# Mutating an antibody Fv against CDP-4-dehydro-6-deoxyglucose reductase

The target is CDP-4-dehydro-6-deoxyglucose reductase from Bacillales.

Target sequence: MYKVKVLNQNGIQQELVCKDNQTLLDAANIQGVTINYACKGGGCGLCKIKVNEGSYERGKSSKAVLPDSEREQDYTLACKTFPKSDMQVLV

Starting Fv, numbered sequentially along each chain: VH: QVQLVQSGAEVKKPGASVKVSCKAFGYTFTKHYIHWVRQAPGQGLEWVGWIDPDNGDTRYAQKFQGRVTMTRDTSISTAYMELSRLRSDDTAVYYCARGPSSVLDSDLAYWGQGTMVTVSS VL: DIQMTQSPSSVSASVGDRVTIACQASQSILNFLNWYQQRPGKAPQLLIYKATNLHSGVPSRFSGSGSGTDFTLTINSLQPEDFATYYCQQTFSQRRTFGGGTKLEIK

Predicted structure:
């Protein structure tokens, strides 16, 4: 179980707990933490977040939706991201 | 008392590698990232990267990608930074540092004493 | 990477003066901005985190302000021990970047 701080652009912070085999989006939905999405398959990009702190693992996602330049800057899709440490993410 | 103690000064030739150590005291080593920051003589601070000592994951500044390797040995609470293919503009003081609380707090409140690395022909 | 631009690169001031130092980010970094003080020959010391919060033990004459792209460090009633170089650092991205520094010289 890892703690994940979810911050929005207004500075409002929510906290969730996420297993290493659970996506950030699924954990957020179960715990009532808001992360936008339109699908859960990684093709639409609406669940794109920035990891400000922490380690994570990505599942498969489209490079058109999440290009390498964004991956290098720790953008990721919440529906395809699993924590490897406590995390802080920006939505 | 949080303390970070670094290895001694190094003099290297261009093309060589250097490995700087940072031994941690006074806290649980795996609970906090170790950041590396360098400063060339008379110049500003430059962030090199961080390591998560718990799992070994790293992030490096783009200019060091492919030349820097950060590692740790949790049995002796020590982080390492290795810089390869050294050139004269790698001459700097190399600092290790950590934040005041968990891995989620990277405000660098605790700094090692610095390690001077000199690269000269 | 996010570029951090500090101005001025140096400033001369007298004891008792109010000094402001600016830091500008190349993109919005919200409030993820730290300030550090570095005295000659010493490691940097954290002054301010998250744009406005004083680190423990930092005198109240120091203050930080700003959000988004424009940030200011203010020193009210400058003291002799404030002679140092000041750096901003963004923590918005996991690939941190420092500003170029502002050297504060006391007249």
């Amino acid at each position: 179980m890892y703690k994940v701080k979810v911050l929005n652009q207004n500075g409002i912070q929510q906290e969730l707990v996420c297993k290493d085999n659970q996506t950030l989006l699924d954990a957020a939905n179960i715990q009532g933490v808001t992360i936008n999405y339109a699908c859960k398959g990684g093709g639409c990009g609406l669940c794109k977040i920035k990891v400000n702190e922490g380690s994570y693992e990505r599942g498969k996602s489209s490079k058109a939706v999440l290009p390498d330049s964004e991956r290098e800057q720790d953008y990721t899709l919440a529906c395809k991201t699993f924590p490897k440490s406590d995390m802080q993410v920006l939505v | 008392q949080v303390q970070l103690v670094q290895s001694g000064a190094e003099v290297k030739k261009p093309g060589a590698s250097v490995k700087v150590s940072c031994k941690a005291f006074g806290y649980t080593f795996t609970k906090h990232y170790i950041h590396w920051v360098r400063q060339a003589p008379g110049q500003g601070l430059e962030w090199v990267g961080w390591i998560d000592p718990d799992n070994g994951d790293t992030r490096y500044a783009q200019k060091f990608q492919g030349r820097v390797t950060m590692t740790r040995d949790t049995s002796i609470s020590t982080a390492y930074m290795e810089l390869s293919r050294l050139r004269s503009d790698d001459t700097a003081v190399y600092y290790c540092a950590r934040g005041p609380s968990s891995v989620l707090d990277s405000d660098l409140a605790y700094w090692g004493q610095g390690t001077m690395v000199t690269v000269s022909s | 990477d996010i570029q951090m631009t500090q101005s001025p690169s140096s400033v001369s001031a007298s004891v008792g003066d109010r000094v402001t130092i600016a830091c500008q980010a190349s993109q919005s970094i919200l409030n993820f901005l730290n300030w550090y003080q570095q005295r000659p020959g010493k490691a940097p010391q954290l002054l301010i985190y998250k744009a406005t919060n004083l680190h423990s033990g930092v005198p109240s004459r120091f203050s930080g302000s700003g959000s988004g792209t424009d940030f200011t460090l203010t020193i009210n009633s400058l003291q002799p021990e404030d002679f140092a170089t000041y750096y901003c650092q963004q923590t918005f991205s996991q690939r941190r970047t420092f500003g170029g520094g502002t050297k504060l010289e006391i007249k």

All structures and binding effects here are inferred by computation, not observed.

1. Heavy-chain Tyr33 goes to Arg and Asp57 to Met. The tyrosine grazes target Gly54, Ser55 and Ser85; the aspartate hydrogen-bonds to target Ser55 and forms a salt bridge with Lys84. Predicted affinity for the target improves, and this variant becomes the incumbent. The arginine pairs with target Glu53, while the methionine lies against target Ser55, Glu57 and Lys84. Either the new charge pair or the broader packing could be responsible.

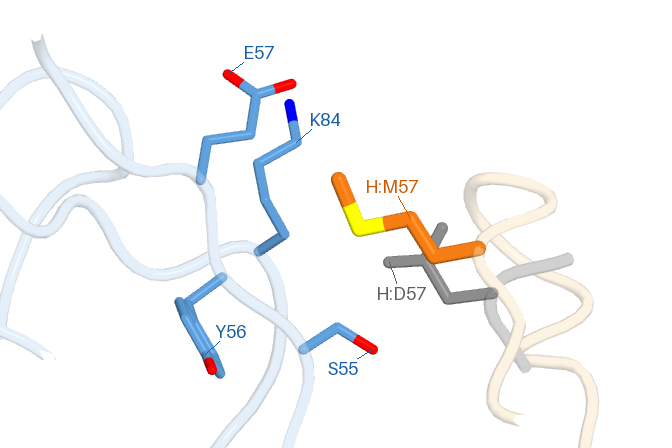
Heavy-chain Asp57 to Met, with the old side chain gray, the new one orange, and target Ser55, Tyr56, Glu57 and Lys84 blue. The close-ups each come from a single predicted structure, whose polar contacts are dashed; the text follows the consensus of the predictions, so the two can differ.

2. Light-chain Phe32 goes to Arg and Arg95 to Lys. The phenylalanine rests on target Leu7, Asn52 and Gln88, and the original arginine brushes target Glu72 and Gln73. These mutations make the binder far worse in predicted binding. Light-chain Arg32 hydrogen-bonds to target Gln88, and the lysine stays peripheral. Trading aromatic packing for a charge beside a leucine is the likelier cost.

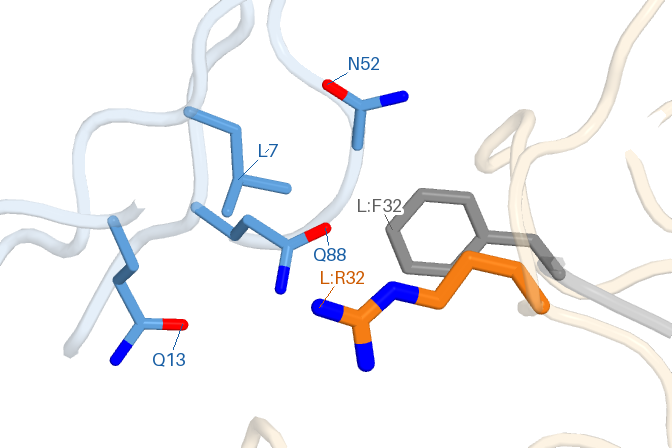
Light-chain Phe32 to Arg, with target Leu7, Asn52 and Gln88.

3. Heavy-chain Arg33, salt-bridged to target Glu53, goes to Gln. Taken alone, this variant is expected to bind about as tightly as the incumbent, which stays. Glutamine only skims target Glu53 and Gly54, while light-chain Arg95 gains a salt bridge to target Glu72. The original bridge seems dispensable, or is compensated.

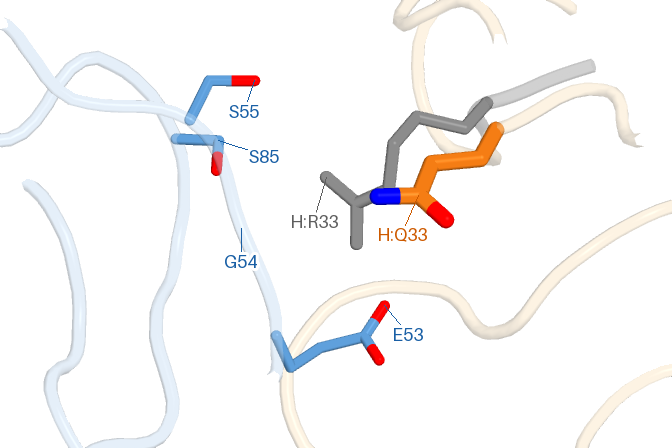
Heavy-chain Arg33 to Gln, with target Glu53 and Gly54.

4. Light-chain Phe92 goes to Gln and Arg95 to His. The ring lies on target Lys50 and Leu90; the arginine hardly reaches target Glu72 and Gln73. The computed call is weaker binding than the incumbent's. Glutamine hydrogen-bonds to target Lys50 and Asn52 and still meets Leu90, and histidine bonds to the backbone of target Glu72. These polar contacts may not repay the loss of a broad aromatic face.

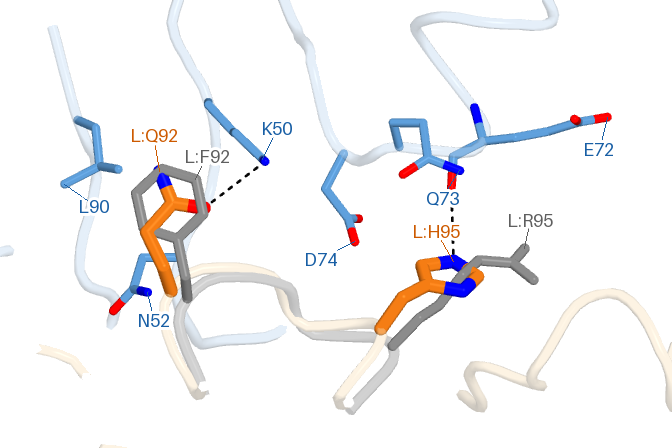
Light-chain Phe92 to Gln and Arg95 to His, with target Lys50, Asn52, Glu72 and Leu90.

5. Heavy-chain Asp52 and Asn55 both go to Tyr. They start out hydrogen-bonded to target Ser55 and the Lys84 backbone, respectively. Under these mutations, predicted binding is far worse. The variant cannot be placed reliably, so its contacts are unknown; two large rings may not fit where short polar side chains sat.

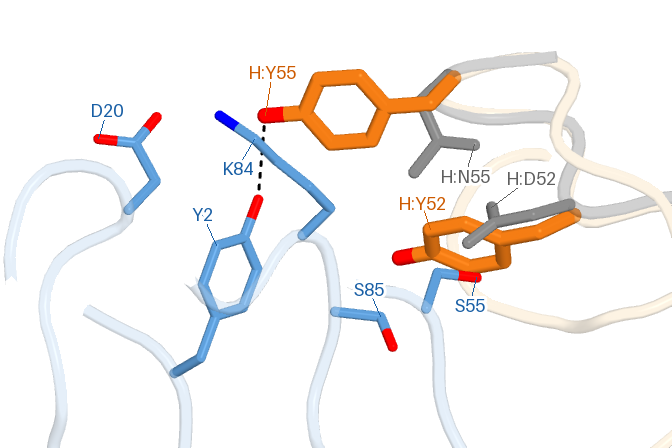
Heavy-chain Asp52 to Tyr and Asn55 to Tyr, with target Ser55, Lys84 and Ser85.

6. Heavy-chain Arg59 goes to Ile and Val103 to Trp. The arginine pairs with target Asp74 and hydrogen-bonds to Tyr56; the valine grazes target Asp86. Modelled affinity worsens. Tryptophan reaches target Lys3 and Lys5, but isoleucine makes no lasting contact. Either the lost salt bridge or the added bulk could explain the decline.

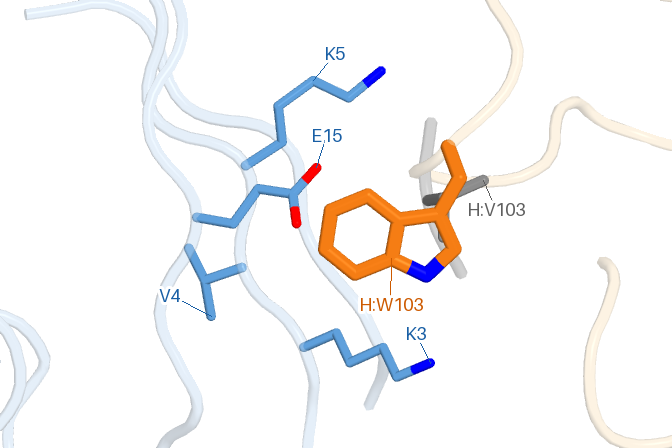
Heavy-chain Val103 to Trp, with target Lys3 and Lys5 and the old binder laid onto the new pose.

7. Heavy-chain Arg33, paired with target Glu53, goes to Asn. The mutation leaves predicted binding about the same, and the incumbent stays. Asparagine makes only a glancing contact with that glutamate, again suggesting that the salt bridge is not essential.

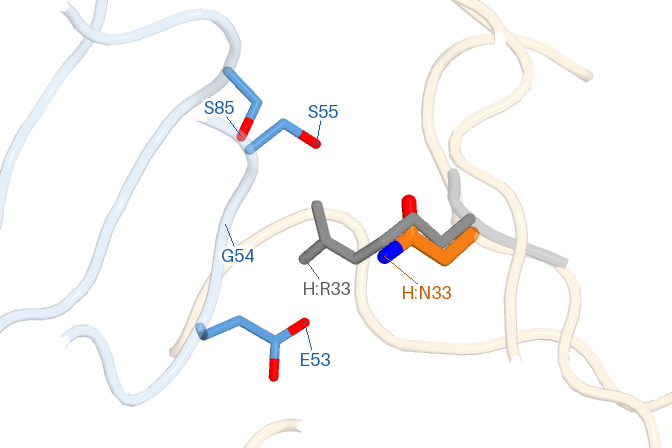
Heavy-chain Arg33 to Asn, with target Glu53 and Gly54.

8. Heavy-chain Leu108, a CDR-H3 residue with no stable target contact, goes to Asp. The computed verdict is improved binding, making this the incumbent. The aspartate also stays off the target, but heavy-chain Ser101 gains a hydrogen bond to target Glu53, and heavy-chain Arg33 now meets target Gly54 and Ser55. The effect is probably indirect, perhaps through the loop's shape.

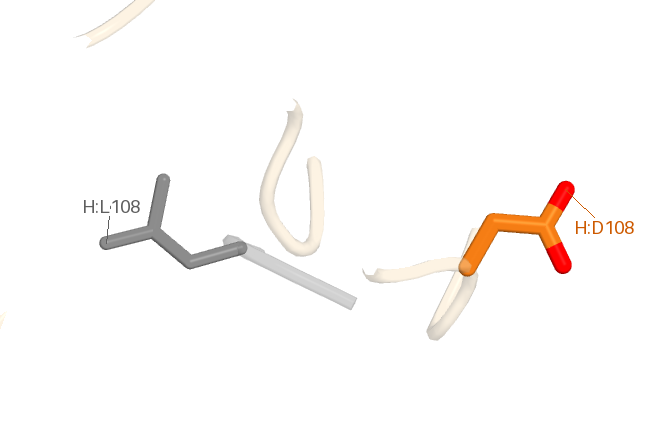
Heavy-chain Leu108 to Asp, with the old binder laid onto the new pose and no target residue close enough to draw.

9. Heavy-chain Arg33 goes to Ala, Ser102 to Phe and Asp105 to Asn. The arginine contacts target Gly54 and Ser55, and the aspartate pairs with target Lys5. The serine bonds through its backbone to target Lys5 and Glu53, and also contacts Asn52 and Gln88. This variant is expected to bind about as tightly as the incumbent, which stays. Alanine loses contact and asparagine loses the salt bridge, but phenylalanine keeps both backbone bonds and covers target Asn52, Glu53 and Gln88. Those backbone bonds may matter more than the side chains.

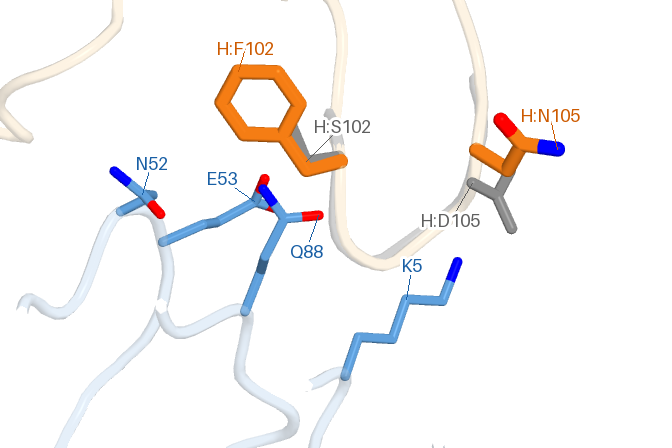
Heavy-chain Ser102 to Phe and Asp105 to Asn, with target Lys5, Asn52, Glu53 and Gln88.

10. Heavy-chain Arg33 goes to Ala and Met57 to Glu, and light-chain Ser93 to Gly. On the target, the arginine touches Gly54 and Ser55, the methionine Ser55 and Lys84, and the serine Gln73. The computed call is greatly weakened binding. No dependable pose emerges to explain it. Since the alanine was tolerated in trial 9, suspicion falls on the glutamate, the flexible glycine or the combination.

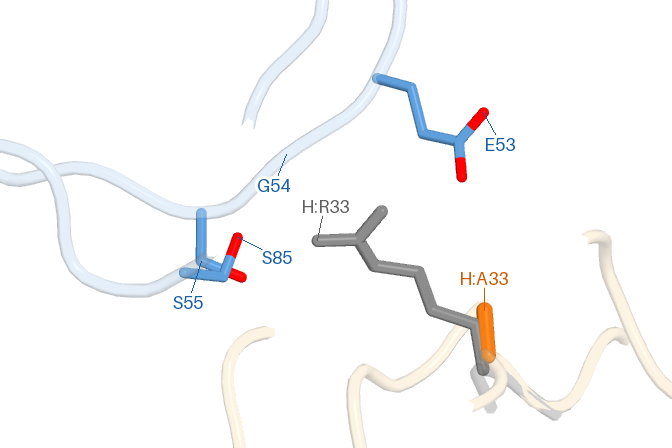
Heavy-chain Arg33 to Ala, with target Gly54 and Ser55 and the variant laid onto the earlier design's pose.

11. Heavy-chain Ser102 goes to Asn and light-chain His55 to Phe. The serine engages target Lys5, Asn52, Glu53 and Gln88; the histidine has no regular partner on the target. Under these mutations, predicted binding is worse. Asparagine bonds to target Glu53 and retains Gln88 but lets go of Lys5 and Asn52, a plausible cost. The phenylalanine remains out of contact, though it could act indirectly.

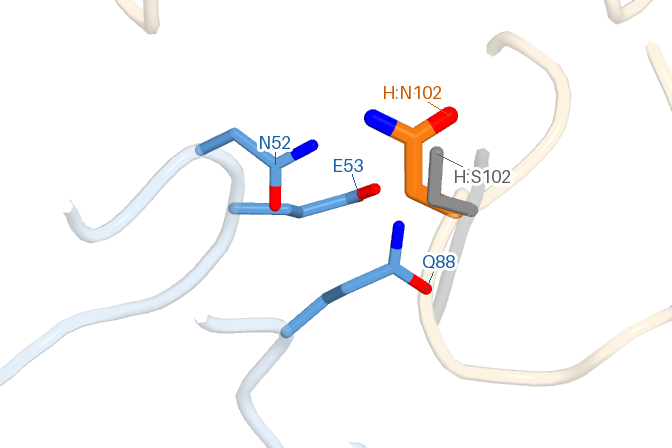
Heavy-chain Ser102 to Asn, with target Asn52, Glu53 and Gln88.

12. Heavy-chain Arg33 goes to Leu, and light-chain Phe32 to Glu and Phe92 to Trp. On the target, the arginine meets Gly54 and Ser55, the first ring Leu7, Asn52 and Leu90, and the second Lys50, Asn52 and Leu90. Predicted affinity worsens. The new leucine skims target Glu53, glutamate trades the ring's packing for a hydrogen bond to target Gln88, and tryptophan keeps its packing but loses the backbone bond to target Asn52. As in trial 2, a charge probably suits the leucine patch poorly.

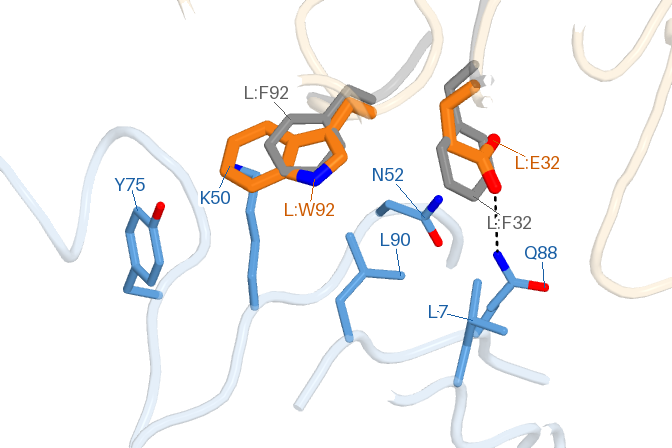
Light-chain Phe32 to Glu and Phe92 to Trp, with target Leu7, Lys50, Asn52, Gln88 and Leu90.

13. Heavy-chain Ser102, touching target Lys5, Asn52, Glu53 and Gln88, goes to Phe. The mutation makes little difference to modelled binding, and the incumbent stays. Both backbone bonds survive, and packing replaces the hydrogen bond to target Asn52. The position appears to accept bulk provided the backbone stays engaged.

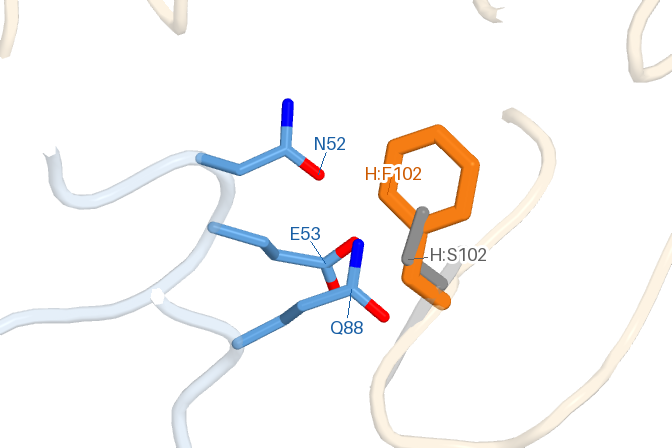
Heavy-chain Ser102 to Phe, with target Asn52, Glu53 and Gln88.

14. Heavy-chain Met57 goes to Tyr, and light-chain Thr91 to Tyr and Ser93 to Trp. The methionine rests on target Ser55 and Lys84, the threonine's backbone bonds to target Asn52, and the serine bonds to target Gln73. The computed verdict is much worse binding. The heavy-chain tyrosine keeps the packing and bonds to target Glu57, and tryptophan meets target Lys50, but the light-chain tyrosine loses contact. Heavy-chain Ser101 also releases target Glu53, suggesting that the added bulk shifts the wider interface.

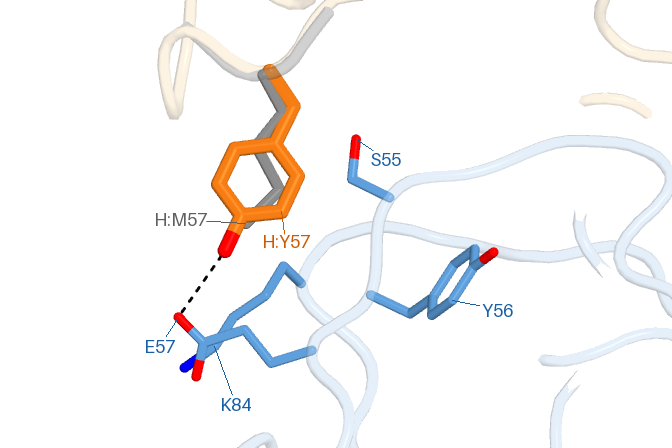
Heavy-chain Met57 to Tyr, with target Ser55, Glu57 and Lys84.

15. Heavy-chain Met57 goes to Asp, and light-chain Asn53 to Ser and Phe92 to Tyr. The methionine touches target Ser55 and Lys84, the asparagine has no stable contact, and the phenylalanine meets target Lys50, Asn52 and Leu90. This variant is expected to bind more tightly and becomes the incumbent. Aspartate hydrogen-bonds to target Ser55, although heavy-chain Arg33 and Asp52 stop doing so. The new serine stays clear, and tyrosine keeps the old ring's contacts. These contacts do not clearly explain the gain.

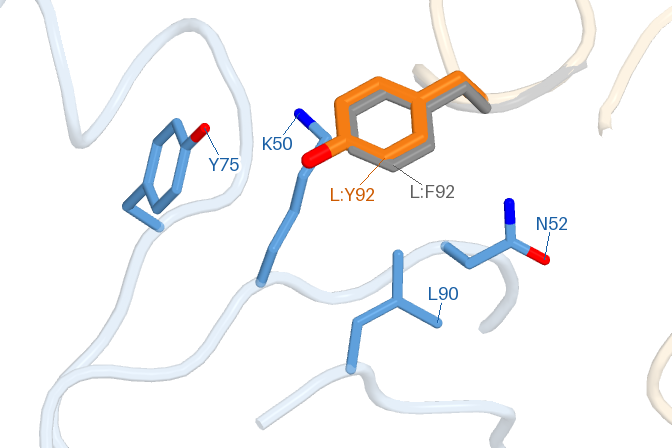
Light-chain Phe92 to Tyr, with target Lys50, Asn52, Tyr75 and Leu90.

16. Heavy-chain Asn55 and Ser101 both go to Asp. The asparagine hydrogen-bonds to target Ser55 and the Lys84 backbone, and the serine to target Glu53. The computed call is far weaker binding than the incumbent's. Heavy-chain Asp55 loses both bonds, and heavy-chain Asp101 puts a negative charge beside target Glu53. Backbone bonds to target Lys5 and Asn52 vanish elsewhere too. Charge repulsion and the removal of hydrogen-bond donors are both plausible causes.

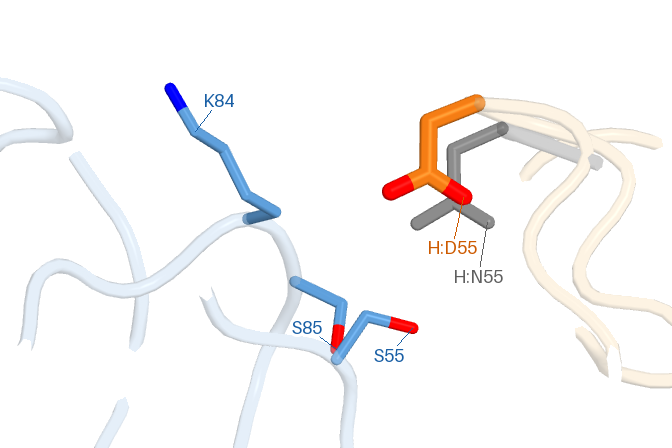
Heavy-chain Asn55 to Asp, with target Ser55, Lys84 and Ser85.

17. Heavy-chain Asp57 goes to Ala and light-chain Tyr92 to Phe. The aspartate bonds to target Ser55; the tyrosine contacts target Lys50, Asn52 and Leu90. Under these mutations, predicted binding is worse. Phenylalanine keeps those contacts, while alanine only brushes target Ser55. The lost hydrogen bond may contribute, but this trial cannot separate it from the missing ring hydroxyl.

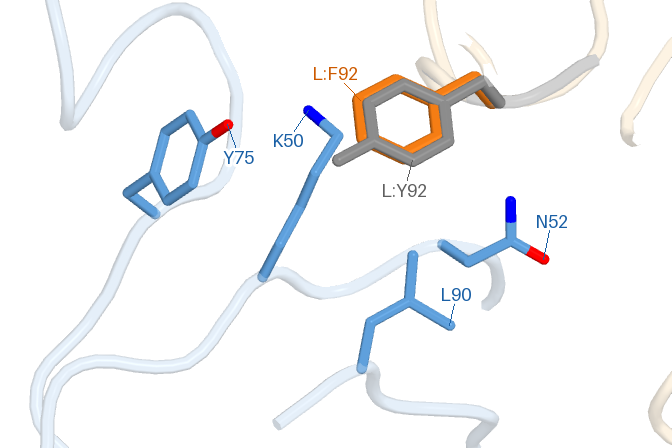
Light-chain Tyr92 to Phe, with target Lys50, Asn52, Tyr75 and Leu90.

18. Light-chain Tyr92, lying on target Lys50 and Leu90 and backbone-bonded to Asn52, goes to Phe alone. Predicted affinity worsens. The position's contacts are unchanged, though heavy-chain Ser102 slips off target Gln88. The hydroxyl therefore appears useful and probably contributed in trial 15, but its direct contacts do not show why.

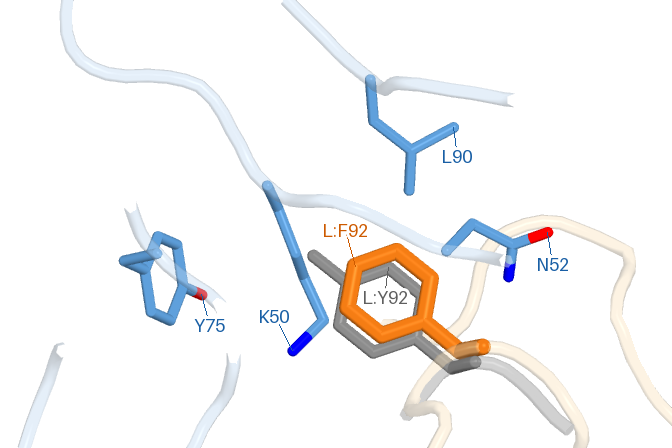
Light-chain Tyr92 to Phe, with target Lys50, Asn52, Tyr75 and Leu90.

The best design comes from trial 15 and is predicted to bind far better than the start. It carries heavy-chain Tyr33 to Arg and Leu108 to Asp, and light-chain Asn53 to Ser and Phe92 to Tyr. Heavy-chain position 57 is back to its original Asp.

Final sequence: VH: QVQLVQSGAEVKKPGASVKVSCKAFGYTFTKHRIHWVRQAPGQGLEWVGWIDPDNGDTRYAQKFQGRVTMTRDTSISTAYMELSRLRSDDTAVYYCARGPSSVLDSDDAYWGQGTMVTVSS VL: DIQMTQSPSSVSASVGDRVTIACQASQSILNFLNWYQQRPGKAPQLLIYKATSLHSGVPSRFSGSGSGTDFTLTINSLQPEDFATYYCQQTYSQRRTFGGGTKLEIK

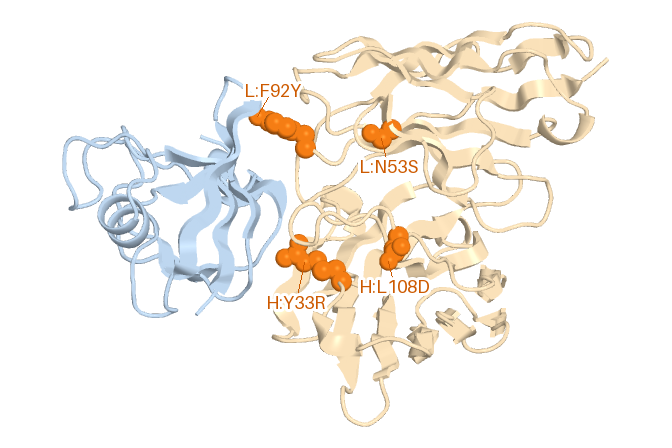
The whole final complex, with the target pale blue, the binder pale orange and side chains that differ from the start as orange spheres.

On the light chain, the predictions favor aromatic rings over target Leu7, Leu90 and Lys50: Phe at position 32, and Tyr ahead of Phe at 92. Light-chain Thr91 and Tyr92 hold target Asn52 through their backbones, while light-chain Gln94 bonds to target Gly54 and Asp74.

On the heavy chain, they favor keeping the backbone of positions 102 and 103 bonded to target Lys5 and Glu53, with Ser or Phe at heavy-chain 102, a neutral donor such as Ser at 101, and Asp at the noncontacting position 108. Short polar residues at heavy-chain 52, 55 and 57 suit the surface around target Ser55 and Lys84, although Met also serves at the last of these. Heavy-chain Arg59 complements target Asp74, and heavy-chain 33 accepts Arg, Gln or Asn.

The predictions argue against a charge at light-chain 32, an acid beside target Glu53, and large rings at heavy-chain 52 and 55 or light-chain 91 and 93. Each of these warnings rests on mutations tried in combination.